Scientist: The target is a 3'-5' exoribonuclease Rv2179c-like domain-containing protein from Rhizobiaceae.

Target sequence: MVDGETTGTDPNGNALVQLSAVKFDLKTKSVQPYPQMFDRCLRMPQNRYFEESCRTNFWGKRPQIWNQIQTRAEDPQQVMKDFVQWVGFDNPAPVRFWAKPITFDWSFVASYLRQYDLPQPFHYRWAIDMNSFIRGLANDPTLESHYVGFQGEAHNALFDVLNQIDQVFKAVDKYGNH

Starting minibinder: MTLLEKLKGRVDEYEDMVKKYKQIIEDNKDDPDKKMTRQIATAMLLTSKHDLKIVEELIKQVKEAEATGKPLQ

Modelled complex:
Amino acid sequence: MVDGETTGTDPNGNALVQLSAVKFDLKTKSVQPYPQMFDRCLRMPQNRYFEESCRTNFWGKRPQIWNQIQTRAEDPQQVMKDFVQWVGFDNPAPVRFWAKPITFDWSFVASYLRQYDLPQPFHYRWAIDMNSFIRGLANDPTLESHYVGFQGEAHNALFDVLNQIDQVFKAVDKYGNH
Amino acid sequence: MTLLEKLKGRVDEYEDMVKKYKQIIEDNKDDPDKKMTRQIATAMLLTSKHDLKIVEELIKQVKEAEATGKPLQ
């Protein structure tokens, strides 16, 4: 499961400022624990920019989260190199990119891999949209997922990843035994 | 606000997060239906502790730079 925080919705122009990912297993309903979780913050590359509505209407309303991100921001190329190594290429079982929605997080990650001439460790045909997976389980193409569990760090990418995995596990329990 | 004052505010934020996630783990320790809640809270606890160490190191560097008149790296 992958989640990114960004400076807008344009994966070619806007910046990725936090990248978090957790490996999980649907059969065992388990997550790989910390420190095997990926959770990194990125400085904005000079060629990337804020969308103004994102600056004012999103991050401007969340100064604590923004300041935490900026305090631990690293070189974006090094973060993406470490992400590719963290995913790995020769896994005994295939590692699949999951996101909510897949088109957003996939496109930012793919754009950054291209910018830094890094290989894509995921196969694009096996990428999984979280809500589409849940809709398939429920046999309801209009179903909307919602946050479950405790109140935490909304819009913190690591918290959001873990919450999204919990939503998938709960959906498998609810719909997977029909 | 000075850089040092901002960083000390970051310490307080991470200390509050550590307290919050410790409490969530304790409140759910005996509930078999709360396994993911405990795993999420544990992950957030450990990352908050890691980030707290980063900020504490930055504070030491700022204090040293102010005491010596040398710029930060």
């Amino acid at each position: 499961m992958v989640d990114g925080e960004t400076t807008g919705t344009d994966p070619n122009g806007n910046a990725l400022v936090q990248l978090s990912a957790v490996k999980f297993d649907l059969k065992t309903k388990s997550v790989q624990p910390y420190p095997q979780m990926f959770d990194r913050c990125l400085r904005m590359p000079q060629n990337r920019y804020f969308e103004e509505s994102c600056r004012t209407n999103f991050w401007g309303k969340r100064p604590q989260i923004w300041n935490q991100i900026q305090t631990r921001a690293e070189d974006p190329q090094q973060v993406m190199k470490d992400f590719v190594q963290w995913v790995g290429f020769d896994n005994p079982a295939p590692v699949r990119f999951w996101a909510k929605p897949i088109t957003f997080d996939w496109s930012f990650v793919a754009s950054y891999l291209r910018q830094y001439d890094l290989p894509q460790p995921f196969h694009y045909r096996w990428a999984i949209d979280m809500n589409s997976f849940i809709r398939g389980l429920a046999n309801d193409p209009t179903l909307e997922s919602h946050y479950v569990g405790f109140q935490g760090e909304a819009h913190n990418a690591l918290f959001d990843v873990l919450n999204q995995i919990d939503q998938v596990f709960k959906a498998v329990d609810k719909y997977g035994n029909h | 606000m000075t850089l040092l004052e901002k960083l000390k505010g970051r310490v307080d934020e991470y200390e509050d997060m550590v307290k919050k996630y410790k409490q969530i783990i304790e409140d759910n320790k005996d509930d078999p239906d709360k396994k993911m809640t405990r795993q999420i809270a544990t992950a957030m606890l450990l990352t908050s502790k890691h980030d707290l160490k980063i900020v504490e190191e930055l504070i030491k560097q700022v204090k040293e730079a102010e005491a010596t008149g040398k710029p930060l790296q």

Colleague: All structures and binding effects here are computed, not measured.

Scientist: Is predicted binding diminished by the first trial's change to the binder, V18I?

Colleague: No, it is enhanced, so Ile18 enters the baseline. Neither valine nor isoleucine at this first-helix position makes steady contact with the target, so contacts don't explain the gain.

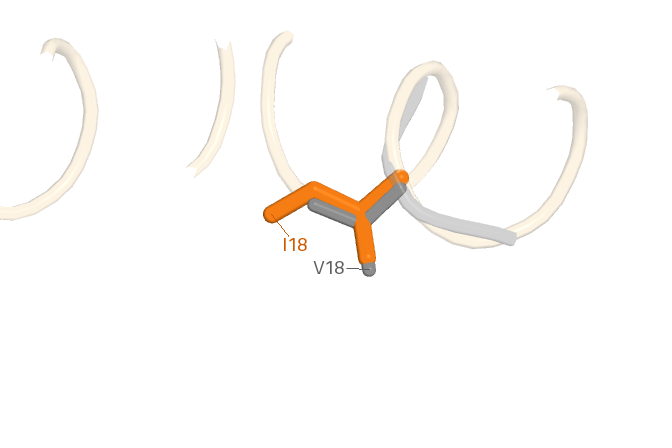
V18I, with no target residue near enough to draw; close-ups show old side chains in gray, new ones in orange and target residues in blue. Only one of the repeated predictions is pictured each time, with dashes for its possible hydrogen bonds; the text follows the consensus of the predictions, so the two can differ.

Scientist: Should R10V, also in the first helix, be considered a downgrade?

Colleague: No, a predicted upgrade, and it is kept. Valine lies against the target's Asn67 and Gln68 as arginine did, so a compact nonpolar group apparently suffices. The binder also gains contacts from Tyr21 to target Glu153 and from Val55 to target Thr71.

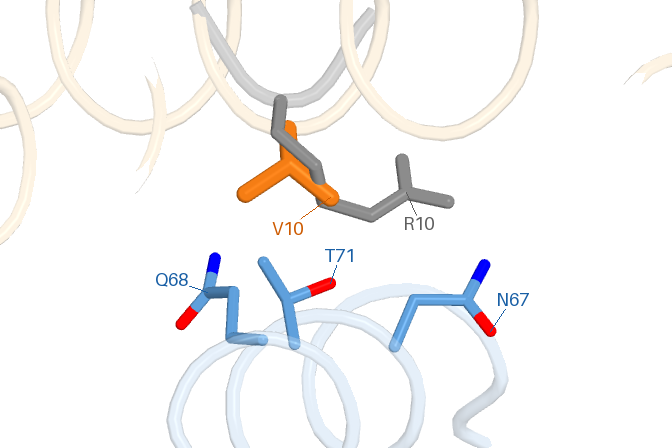
R10V beside target Asn67, Gln68 and Thr71.

Scientist: Does I40R/D51E, in the second helix, give better affinity than the baseline?

Colleague: No, far poorer predicted affinity. Ile40 nestles among the target's Phe150, Phe159 and Leu162. Arginine forms a salt bridge with target Asp166 but leaves Phe159, and a charge probably suits that greasy patch badly. Glu51 keeps the aspartate's salt bridge to target Arg72 and avoids its proximity to negatively charged target Asp39. The binder's Thr37 and Thr47 also lose contacts, and neither change can be blamed alone.

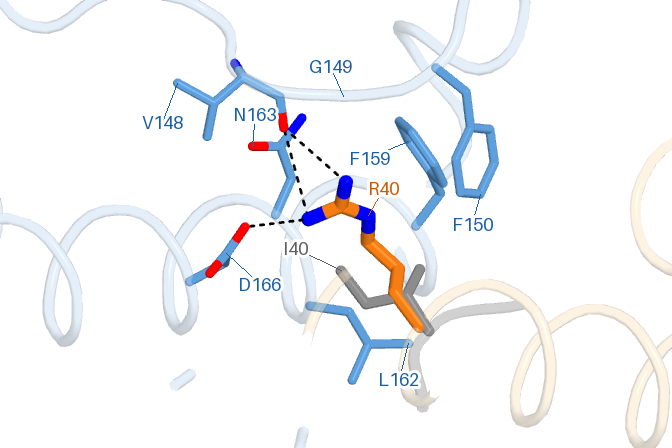
I40R with target residues including Phe150, Phe159, Leu162 and Asp166.

Scientist: Is binding diminished in the I40W variant?

Colleague: Yes, greatly, in the prediction. Tryptophan keeps isoleucine's partners and adds the target's Gln151 and Gly152. However, the binder's Tyr21 and Ile24 both come away from target Phe150, suggesting that the bulky ring crowds out its neighbors.

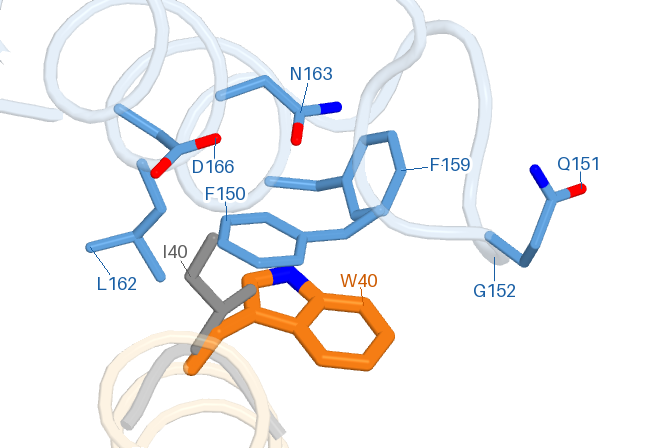
W40 replacing isoleucine in I40W, amid target Phe150, Gln151, Gly152, Phe159 and Leu162.

Scientist: Would K6M/V10A, in the first helix, count as a downgrade?

Colleague: Yes, a predicted downgrade. Methionine touches target Asn67 just as lysine does, but alanine loses valine's hold on target Asn67 and Gln68, and binder Val55 leaves target Thr71. Alanine may be too short, though this trial doesn't separate the changes.

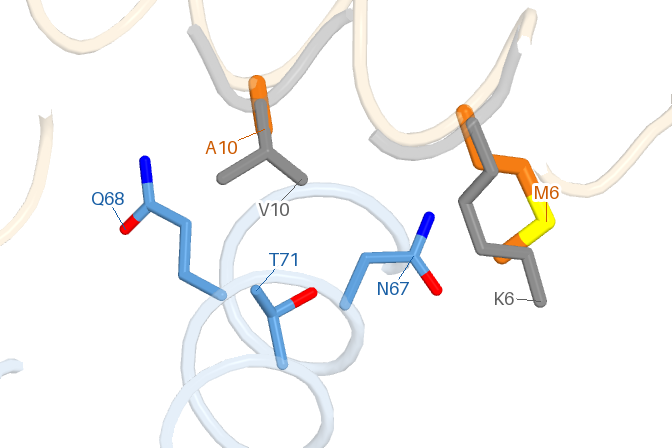
K6M/V10A near target Asn67, Gln68 and Thr71.

Scientist: Does M44V improve on the baseline's affinity?

Colleague: No, the computed affinity is poorer. Met44 extends from the second helix to the target's Leu158 and Phe159, whereas valine only grazes Phe159. Binder Met36 also loses target Phe169. This hydrophobic surface seems to need a longer side chain.

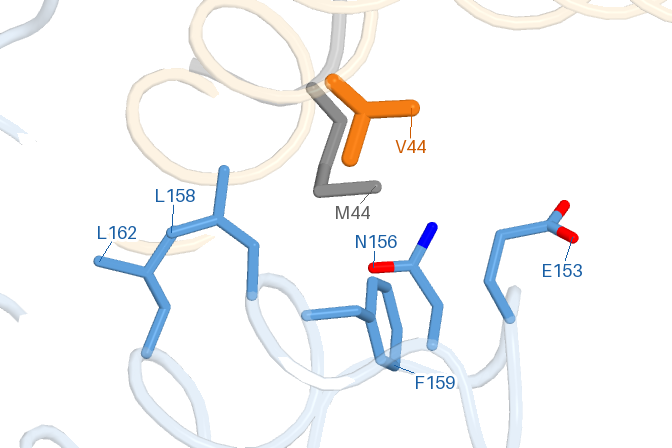
M44V facing target Leu158, Phe159 and Leu162.

Scientist: Does A41V, on the same helix, diminish binding?

Colleague: Yes, predicted binding falls. Valine presses on target Phe150, which alanine hardly reaches, but the binder's Val10, Met17 and Tyr21 lose packing against the target's Asn67, Glu153 and Phe150, respectively. The extra bulk may displace the first helix.

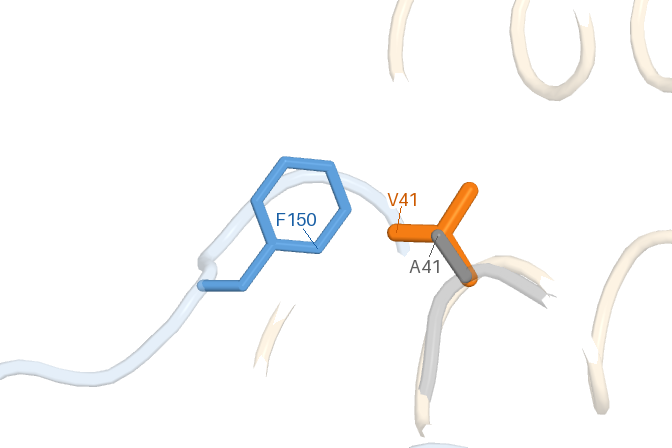
A41V next to target Phe150.

Scientist: Is the nearby A43V a step down from the baseline?

Colleague: Yes, a step down in the prediction. Valine retains alanine's contact with target Met37 and adds target Leu162, so lost contacts don't explain it. Space may be tight, and valine also favors helices less than alanine does.

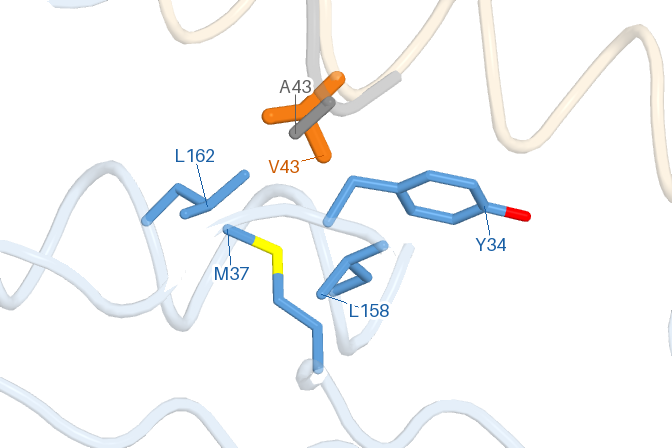
A43V among target Tyr34, Met37, Leu158 and Leu162.

Scientist: Does K6R give better affinity?

Colleague: No, the expected affinity is about equal, and Lys6 stays. Both long, positively charged side chains rest against target Asn67, so little changes at the interface.

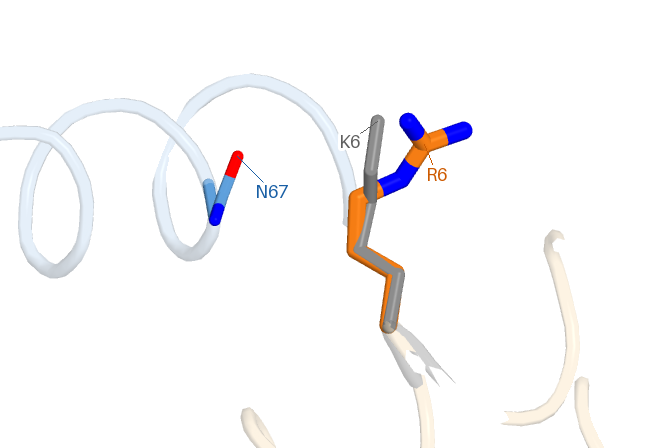
K6R beside target Asn67.

Scientist: Is binding diminished with Y21F, in the first helix?

Colleague: No, it is predicted to be undiminished, though the baseline keeps tyrosine. Phenylalanine gives up the hydrogen bond to target Glu153 but still lies against that residue and target Phe150, which binder Ala41 now contacts too. The ring seems to matter more than the hydroxyl.

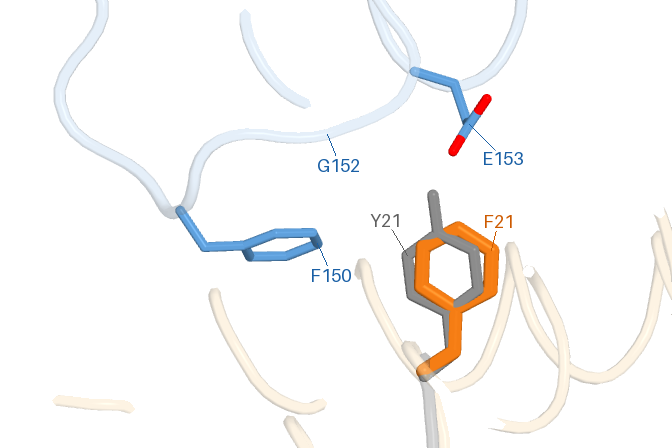
Y21F with target Phe150, Gly152 and Glu153.

Scientist: Should we regard Y14F as a downgrade?

Colleague: No, computationally it is a lateral move, and Tyr14 remains. Either ring sits against target Gln68, so this first-helix hydroxyl also appears dispensable.

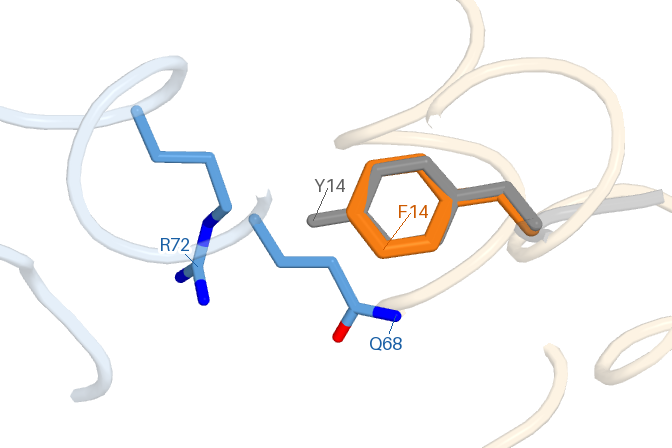
Y14F near target Gln68 and Arg72.

Scientist: Does I24L/A43H raise affinity above the baseline's?

Colleague: No, modelled affinity is far poorer. Leucine preserves isoleucine's contact with target Phe150. Histidine keeps target Met37 and adds Pro33 and Leu162, but binder Tyr21 loses both its packing and its hydrogen bond with target Glu153. Crowding at position 43 would fit the A43V result, although Leu24 may contribute.

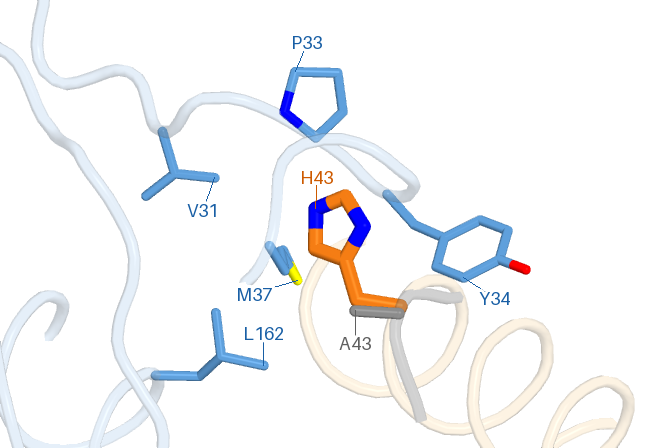
A43H with target Val31, Pro33, Tyr34, Met37 and Leu162.

Scientist: Is binding diminished in the V10A/K20E variant?

Colleague: Yes, sharply, according to the prediction. Ala10 again loses the target's Asn67 and Gln68. Lys20, in the first helix, has a salt bridge with target Glu153, whereas glutamate finds no steady partner and may be repelled. Binder Tyr21 also stops packing against Glu153. Either change, or both, could be responsible.

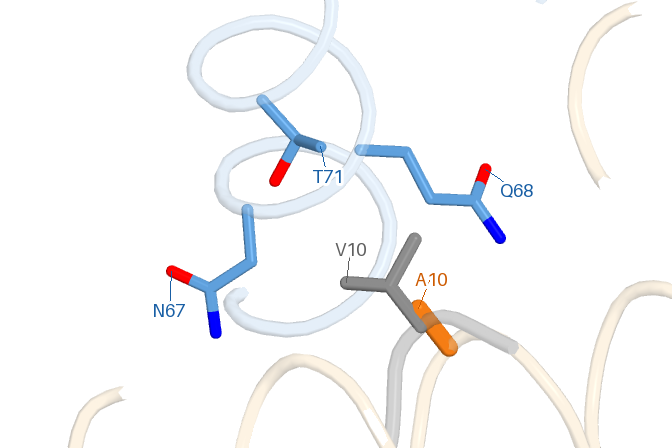
V10A beside target Asn67, Gln68 and Thr71.

Scientist: Is M44N a downgrade?

Colleague: Yes, a large predicted one. No reliable bound arrangement emerges, so there are no new contacts to describe. Asparagine is short and polar, presumably a poor substitute for methionine against the target's Leu158 and Phe159.

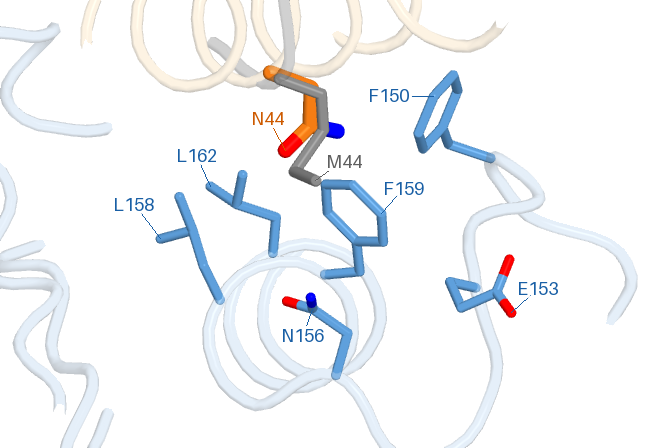
M44N with target Phe150, Glu153, Asn156, Leu158, Phe159 and Leu162.

Scientist: Does K6I/T47A, with a change in each helix, give better affinity?

Colleague: Yes, better predicted affinity, and both join the baseline. Isoleucine maintains lysine's contact with target Asn67. Alanine keeps threonine's contact with target Tyr34 but gives up Leu158. The contacts offer no clear explanation. Alanine may stabilize the helix, but neither change is tested alone.

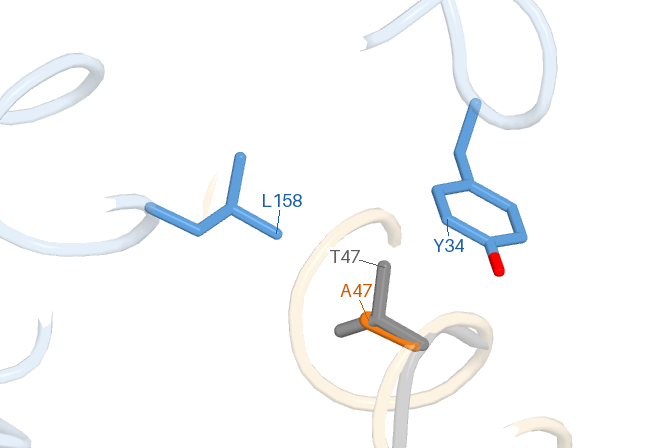
T47A near target Tyr34 and Leu158.

Scientist: Does M36Q, in the second helix, diminish binding?

Colleague: No, predicted binding is undiminished, but Met36 stays. Methionine touches the target's Val31, Ile165, Asp166 and Phe169, and glutamine keeps only Asp166. Meanwhile binder Ile40 gains Asp166, and binder Met44 trades target Glu153 for Leu162, which may compensate.

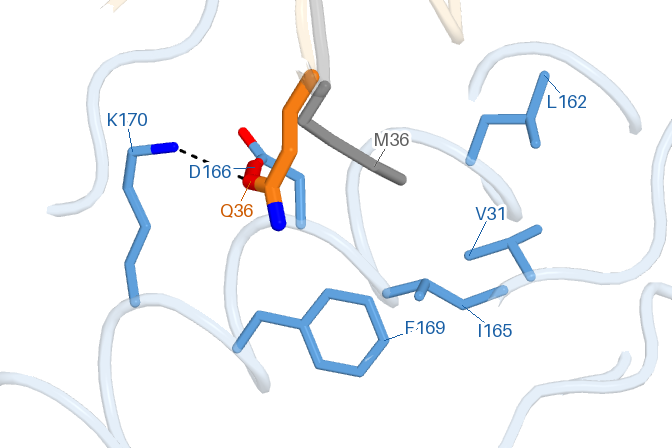
M36Q among target Val31, Leu162, Ile165, Asp166, Phe169 and Lys170.

Scientist: Which design comes out best overall?

Colleague: The one carrying K6I/R10V/V18I/T47A. It is predicted to bind far better than the start, with a confidently modelled interface.

Final sequence: MTLLEILKGVVDEYEDMIKKYKQIIEDNKDDPDKKMTRQIATAMLLASKHDLKIVEELIKQVKEAEATGKPLQ

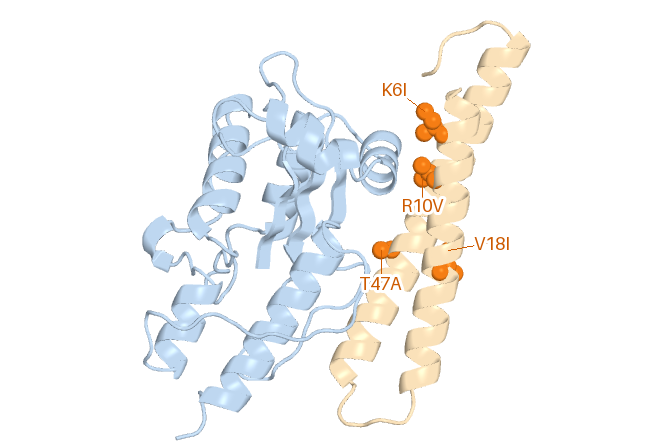
The final complex, with the target pale blue, the binder pale orange and side chains that differ from the start as orange spheres.

Scientist: So what does this target want from a binder?

Colleague: The predictions favor a closely fitted hydrophobic center on the target's Phe150, Leu158, Phe159 and Leu162. The binder supplies a medium-sized isoleucine at 40 and a long methionine at 44, with small alanines at 41 and 43. An aromatic ring at 21 and Ile24 help cover target Phe150.

Around that center, they favor valine at binder position 10 against target Asn67 and Gln68, isoleucine at 18, and Ile6 together with Ala47. The best design also retains salt bridges from its Lys20 to target Glu153 and its Asp51 to target Arg72, though neither is tested alone. Binder position 36 tolerates glutamine, and 14 and 21 can each do without a hydroxyl.

The predictions argue against extra bulk at 40, 41 and 43 and short side chains at 44. Less certainly, because they come paired with other changes, they disfavor arginine at 40, alanine at 10 and a negative charge at 20.